Scientist: The surface this binder covers on cellulose biosynthesis protein BcsS, from Hyphomicrobiales, consists of two strands, the turn between them and a neighbouring loop.

The target sequence is: MIAGARLAAVAAVAFAPPALANGEESEERLPLSTVLFASLEAGPAKTFAAIGMKKALTGGLADSGFRLMVKVGVSQEETQARRPHGTTYKGEAQSLLGYEWRIGSTFLALYGGTDYEGEQHEAAAGSVLLNRYGARLHGDLWMTPLTGTMLQASFYVSTINGRLWGRVAPGWLLPRDMGVGDLYLGPEIEAFREREYGKLRLGLHLTGLRLFGLSWRLSGGWQSTSDRPSEAYATLGLHWQR

The starting minibinder, 70 residues long, is: GPATLIIVKGFTDENVRENMKIAIDMVNPDEYKIVDDDGNIVKAKLEELEDGSVLLTYEYKGEFKELIID

Folding the sequences together gives this model.
């Protein structure tokens, strides 16, 4: 009995350091304290969606301080070609407490807390449901190391399935005549590993797009996984501060 | 208690075996909760045999059943 490939939820950490550069920053009334975020990933065989919130527990988002992060996500994947046909559904949830440091133009955060994953496989002969509980450590970095550049990096590790994930995405500011604010374009690399499964992504990202009062991130490229031929990937993320 | 729940559609030896293969592939608790067509819970236990196959034991409608999952 070989364990089937499981596609892990890609965590979209949707704090935009342009919120740091939020100039109306906030001159007054109430400091911004909450980031709401969502993400979507789609591929030929699977979809993933998540929503979440980061809340400043002390001060505001522009200040160093404690943060609460909560996230829920769901995915759906059809079976691999060499397995009985069926659909795997996964749900996940995290509740994390952490601290975010603001060091000049750099944001660095570390979080720890609980992790949950539910898995359900549906087939003609029935369904199998399983719950997993664990702990997660999660980190985020945003910085502007040179004029006109940015670097975004994130990672997590989880006791659930020995899971590891990381992403690094440098970017260069596009000309202002693009008409959409501080928009960065650059490469990205993303890696994921858990028990008997690994994934590596290489692609491009477009970060900082302002539409409909929201900040958007788009990315796409090519992924290589341990359980199927290489294929294209695409992701969409958004966030909103208040 | 066990974290694995198995709902079997058409409670036959073949369908129980198929769902158990999937459950074992997902994770291996020592004890499973299996639900039959009427929604009744059938508690079952797994034991790995010397040849690597798995023995599933449970009681259903008054009968003690043993299935080999290989």

How do they meet?

Colleague: The structures and binding outcomes here all come from computation rather than measurement. The binder's first strand pairs with the target backbone around S127 and L129, while its first helix lies over target H121, V128 and L130 and reaches R83.

Scientist: What do the replacements L5F and D25E together do to binding?

Colleague: They weaken predicted binding, so the start remains the working design. Binder L5 makes a backbone hydrogen bond with target L129, and D25, on the helix, forms a salt bridge with target R83. The mutant has no reliable placement. The bulkier ring or the longer acid might fit poorly, but their effects cannot be separated.

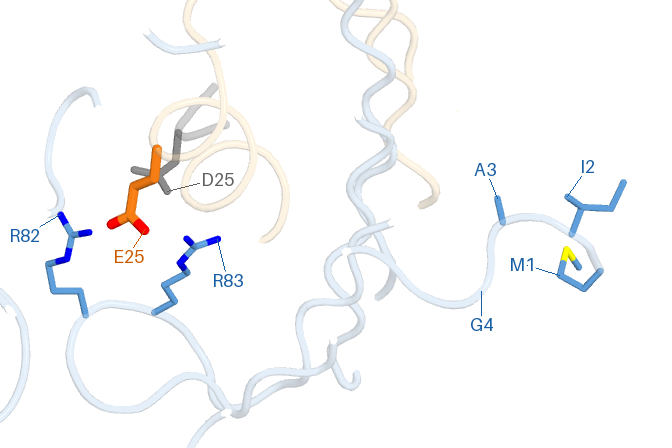
D25E is shown with target residues including R82 and R83, with the old side chain gray, the new one orange and the target blue. In every panel, a dashed line is a polar contact in that particular model; only those that persist from model to model count as bonds in the text.

Scientist: Is the mutant with A3K and D25K an upgrade or a downgrade?

Colleague: A predicted downgrade. Binder A3, in a loop, hydrogen bonds to target N131 through the backbone. Lysine at 25 would put a positive charge beside target R83, plausibly turning attraction into repulsion, though the new contacts are uncertain and A3K may contribute.

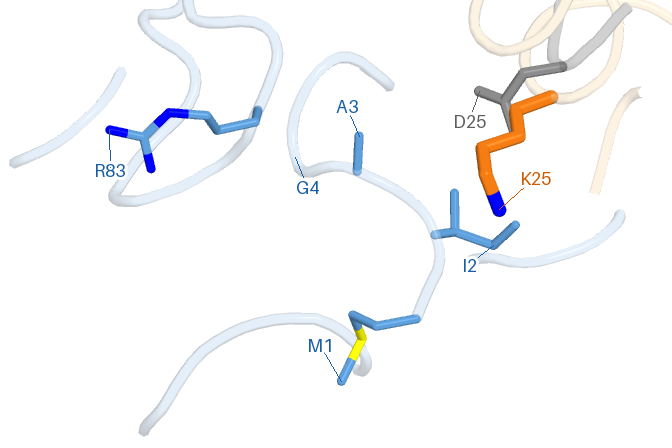
D25K is shown with target residues including R83.

Scientist: Do A3V and V8W do anything to binding at all?

Colleague: Yes, they are predicted to weaken it. Binder A3 has its backbone bond to target N131, while V8, on the strand, only grazes target A125 and G126. Larger side chains might disturb the strand pairing, but no dependable arrangement emerges to show that.

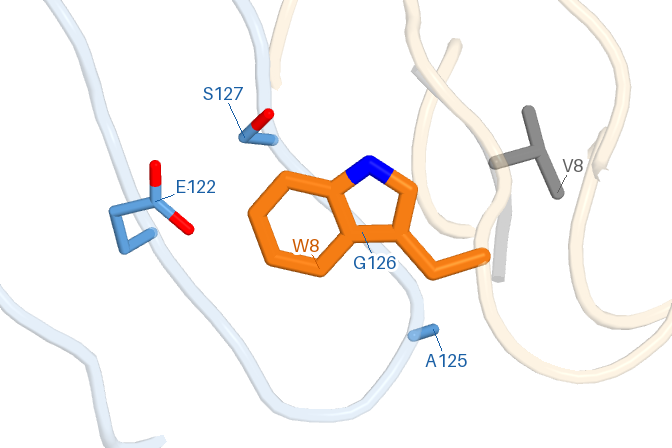
V8W is overlaid on the earlier design's pose, with target E122, A125, G126 and S127.

Scientist: Are I7Q and A23E together predicted to strengthen or weaken binding?

Colleague: Predicted to weaken it. On the binder's strand, I7 bonds to the backbone of target S127 and rests against L129; on its helix, A23 touches target V128. The mutant's contacts are unresolved. A charge beside that nonpolar valine could be costly, although either replacement might be responsible.

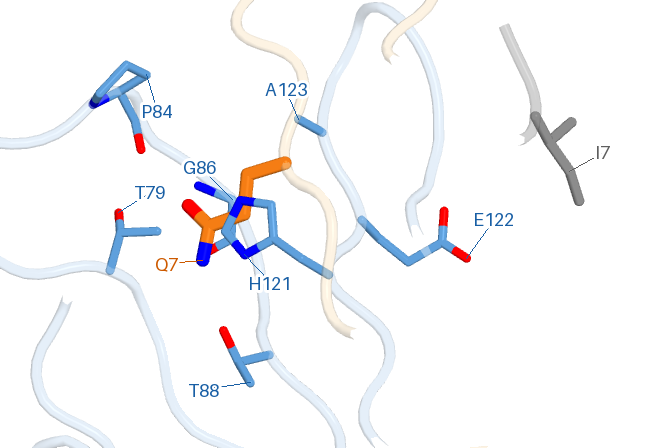
I7Q is overlaid on the earlier design's pose, with target residues including P84, H121 and E122.

Scientist: Are I6V and I22V expected to increase affinity for the target?

Colleague: Yes, an increase is expected, and this mutant becomes the working design. On the strand, V6 keeps the isoleucine's contact with target V128. On the helix, V22 keeps target H121 and V128 and adds R83 and P84. Binder L5 also gains packing against target L129, and binder D25 against target R82. Trimming a carbon from each side chain may let the binder settle closer, though neither replacement can be credited alone.

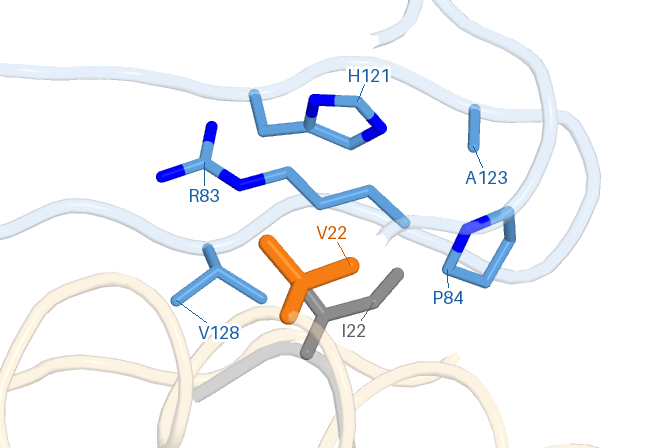
I22V is shown with target R83, P84, H121, A123 and V128.

Scientist: Which direction does affinity move with L5Y and I7H?

Colleague: Sharply downward, in the prediction. Binder L5 and I7 both lean on target L129 while their backbones pair with the target strand. Two more polar rings might disrupt that nonpolar cluster, but the mutant cannot be placed with confidence, and this pair alone does not tell us which matters.

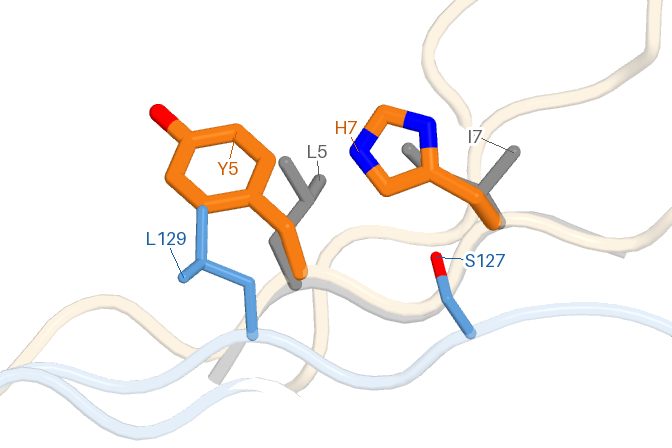
I7H and L5Y are shown with target S127 and L129.

Scientist: What does V22F do to binding?

Colleague: It greatly weakens modelled binding. Binder V22 nestles among target R83, P84, H121 and V128, whereas the phenylalanine mutant finds no convincing position. Since both valine and isoleucine fit here, the likely explanation is that the space is too tight for an aromatic ring.

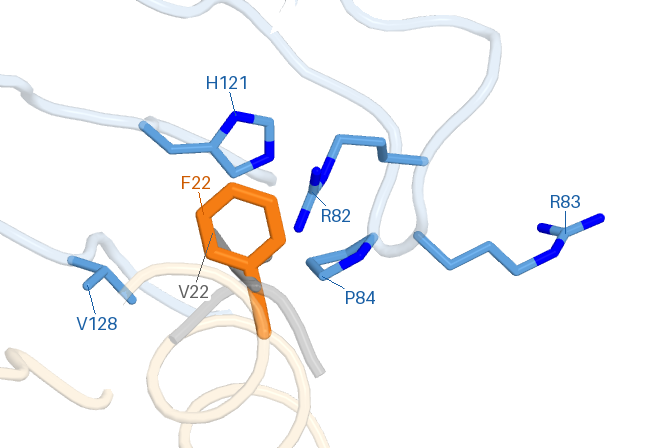
V22F is shown with target R82, R83, P84, H121 and V128.

Scientist: For binding, is N15M an upgrade or a downgrade?

Colleague: A large predicted downgrade. Binder N15, on the helix, lies against A125 in the target's turn, and where methionine would sit is unclear. A short polar side chain may suit this spot, but that modest contact does not explain so large a loss.

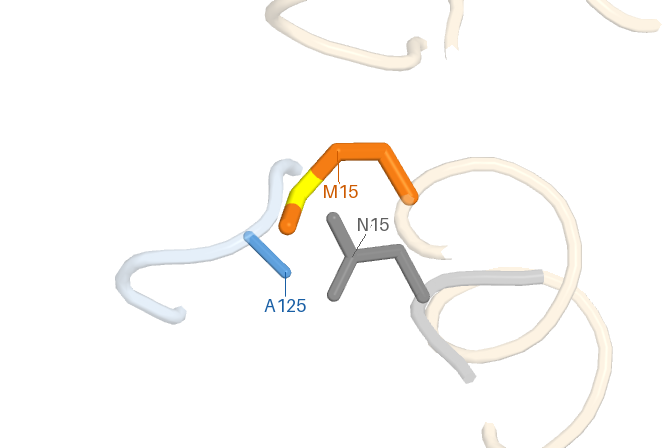
N15M is shown with target A125.

Scientist: Does K21F do anything to binding at all?

Colleague: Yes, computed binding becomes much weaker. Binder K21, also on the helix, rests on target P84, and the mutant has no trustworthy bound arrangement. Lysine can lay its flexible carbon chain against proline while leaving its charge in water, which a rigid ring may be unable to imitate.

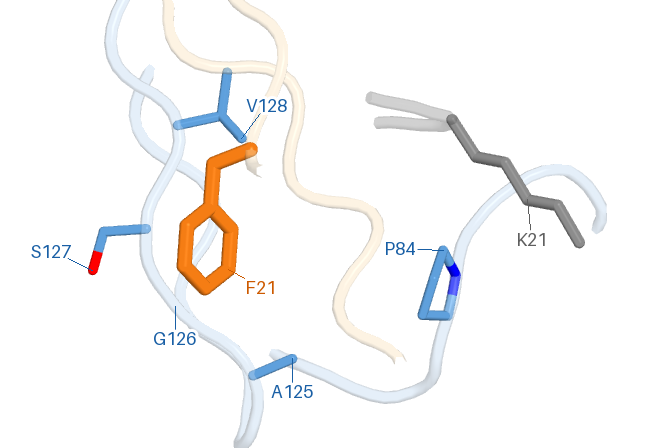
K21F is overlaid on the earlier design's pose, with target P84 and A125 through V128.

Scientist: Is D25N predicted to strengthen or weaken binding?

Colleague: Predicted to weaken it greatly. In the working design, D25 forms salt bridges with target R82 and R83, and has a backbone hydrogen bond to target R195. The mutant's contacts cannot be assigned. Asparagine keeps roughly the same shape without the charge, so the loss points to charge as the important feature.

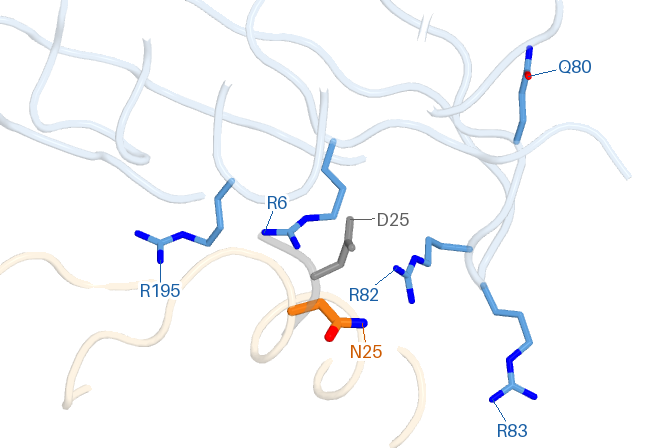
D25N is shown with target residues including Q80, R82, R83 and R195.

Scientist: Is D25I expected to increase affinity?

Colleague: No; a large decrease is expected, with no well-defined complex. Isoleucine is branched and nonpolar, so it cannot reproduce the aspartate's salt bridges to target R82 and R83. Hydrophobic bulk seems a poor substitute beside these arginines.

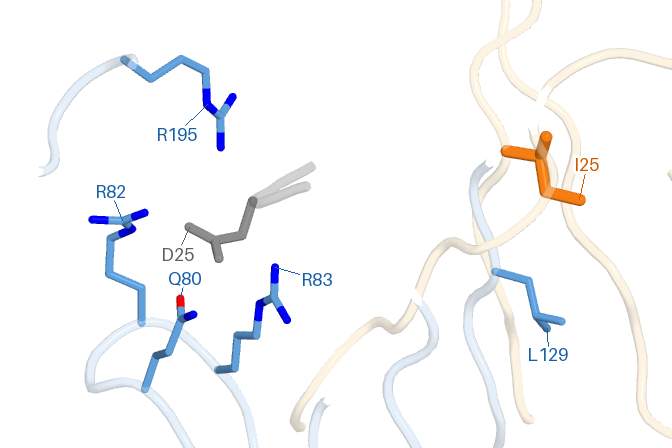
D25I is overlaid on the earlier design's pose, with target residues including R82, R83 and R195.

Scientist: Which way does affinity move with L5Y and M26Y?

Colleague: Far downward, as modelled. Binder L5 sits against target L129, and M26 extends from the helix across target E119, Q120, H121, V128 and L130, with a backbone hydrogen bond to R132. Tyrosine may follow that surface less well than flexible methionine. However, the mutant's placement is uncertain, and L5Y also appears in an earlier large loss.

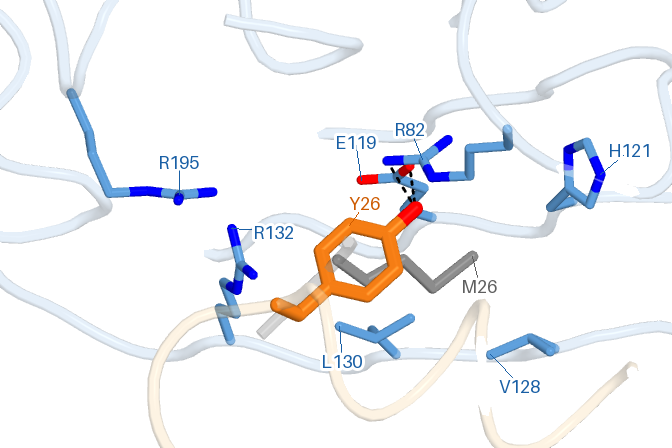
M26Y is shown with target residues including E119, H121, V128, L130 and R132.

Scientist: What does A3W do to binding?

Colleague: It weakens predicted binding. In the working design, A3 only brushes target L129, L130 and N131, and tryptophan keeps just a glancing contact with L130. The large ring apparently adds bulk at the edge of the interface without finding a place to pack.

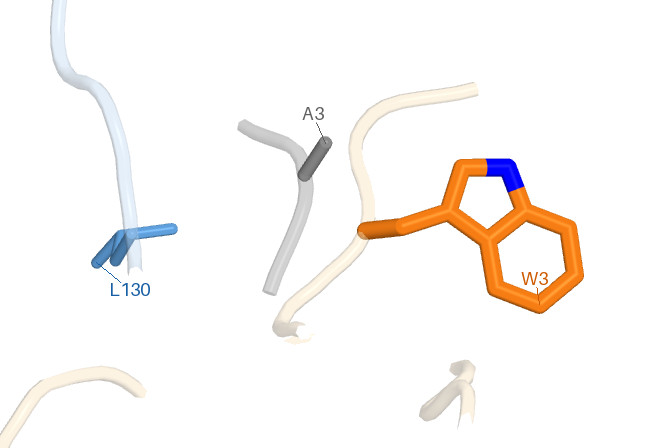
A3W is shown with target L130.

Scientist: Is the mutant with I7H and V27A an upgrade or a downgrade?

Colleague: A predicted upgrade, and both replacements join the working design. Binder H7 keeps the backbone bond to target S127, although both it and binder L5 lose their packing against target L129. In the loop after the helix, V27 lightly touches target L130, R132 and R195, while A27 skims only L130. These contacts do not explain the gain. Histidine is evidently acceptable at 7 in this setting, which casts more suspicion on L5Y in their earlier pairing.

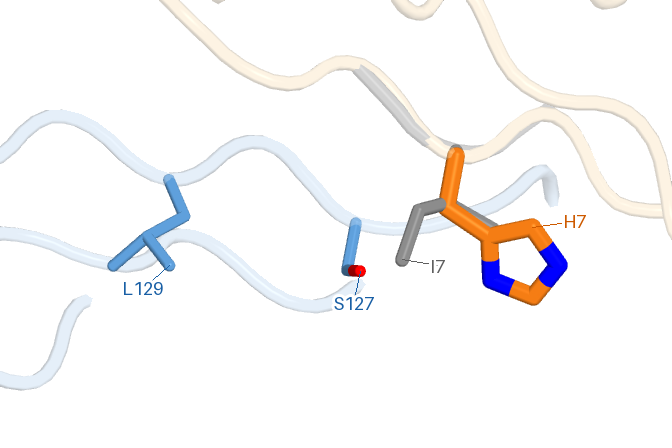
I7H is shown with target S127 and L129.

Scientist: Does T4P do anything to binding at all?

Colleague: Yes, it greatly strengthens predicted binding and is carried forward. Binder T4, in the loop just before the strand, has only faint contact with target V128, L129 and L130. Proline packs against L130, and binder K21 regains contact with target P84. The proline ring offers a nonpolar surface to the leucine and restricts the backbone, which may hold the strand ready for pairing.

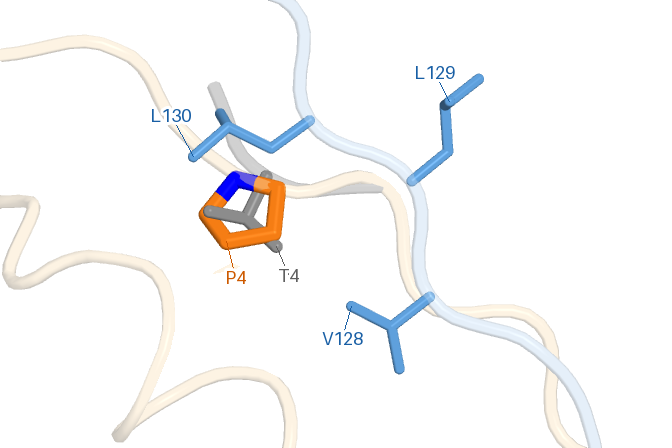
T4P is shown with target V128, L129 and L130.

Scientist: Are D25S and A27E together predicted to strengthen or weaken binding?

Colleague: Predicted to weaken it, so the working design stays. Binder S25 has a hydrogen bond to target R83 in place of the salt bridges to R82 and R83. Binder E27 now lies against target L130 and forms salt bridges with R132 and R195. Binder A23 gains contact with target V128, but binder K21 loses target P84 and binder M26 loses target R83. The new bridges seemingly fail to make up for what is lost along the target's loop.

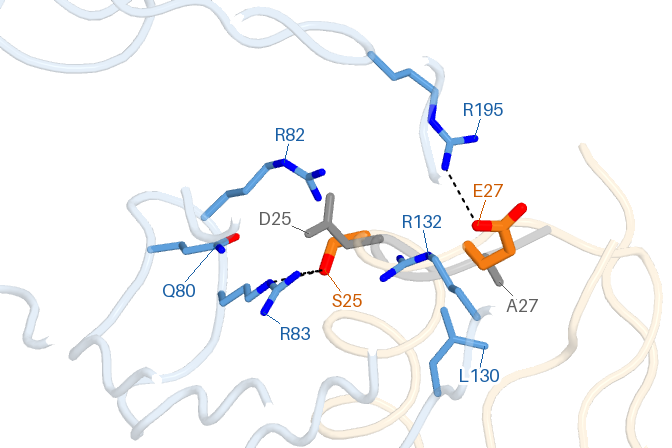
D25S and A27E are shown with target Q80, R82, R83, L130, R132 and R195.

Scientist: Which design ranks highest overall?

Colleague: The one carrying T4P, I6V, I7H, I22V and V27A. Its predicted binding is far better than the start's, and its interface is modelled with confidence.

Its sequence is: GPAPLVHVKGFTDENVRENMKVAIDMANPDEYKIVDDDGNIVKAKLEELEDGSVLLTYEYKGEFKELIID

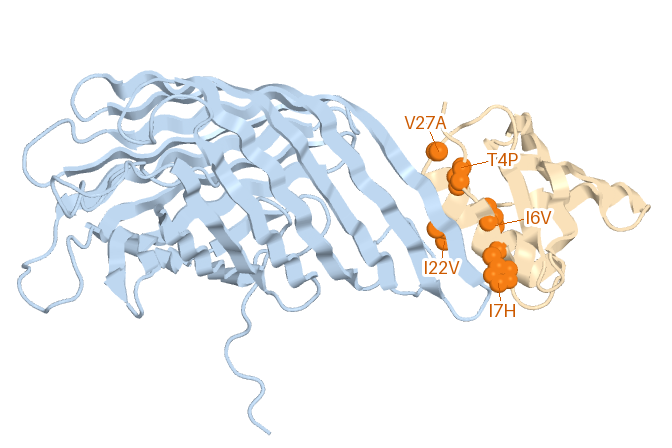
The whole final complex is shown with the target pale blue, the binder pale orange and the side chains that differ from the start as orange spheres.

Scientist: So what does this target want from a binder?

Colleague: The predictions favor a paired strand beside a closely fitting helix. Binder L5, H7 and K9 make backbone hydrogen bonds with target L129, S127 and A125, respectively, and binder N19 bonds to the target backbone at A125 and S127. Compact nonpolar side chains suit the neighbouring surface: proline at 4 against target L130, valine at 6 against V128, and valine at 22 among R83, P84, H121 and V128.

Along the helix, they favor keeping asparagine at 15 by the target's turn, lysine at 21 alongside binder E18 on target P84, and flexible methionine at 26 across target E119, V128 and L130. Position 25 does best as aspartate, with its negative charge facing target R82 and R83.

They disfavor removing that charge, putting methionine at 15, or adding aromatic bulk at 3, 21 or 22. Large rings at 5, 8 and 26 also look unfavorable, though that evidence comes only from paired replacements.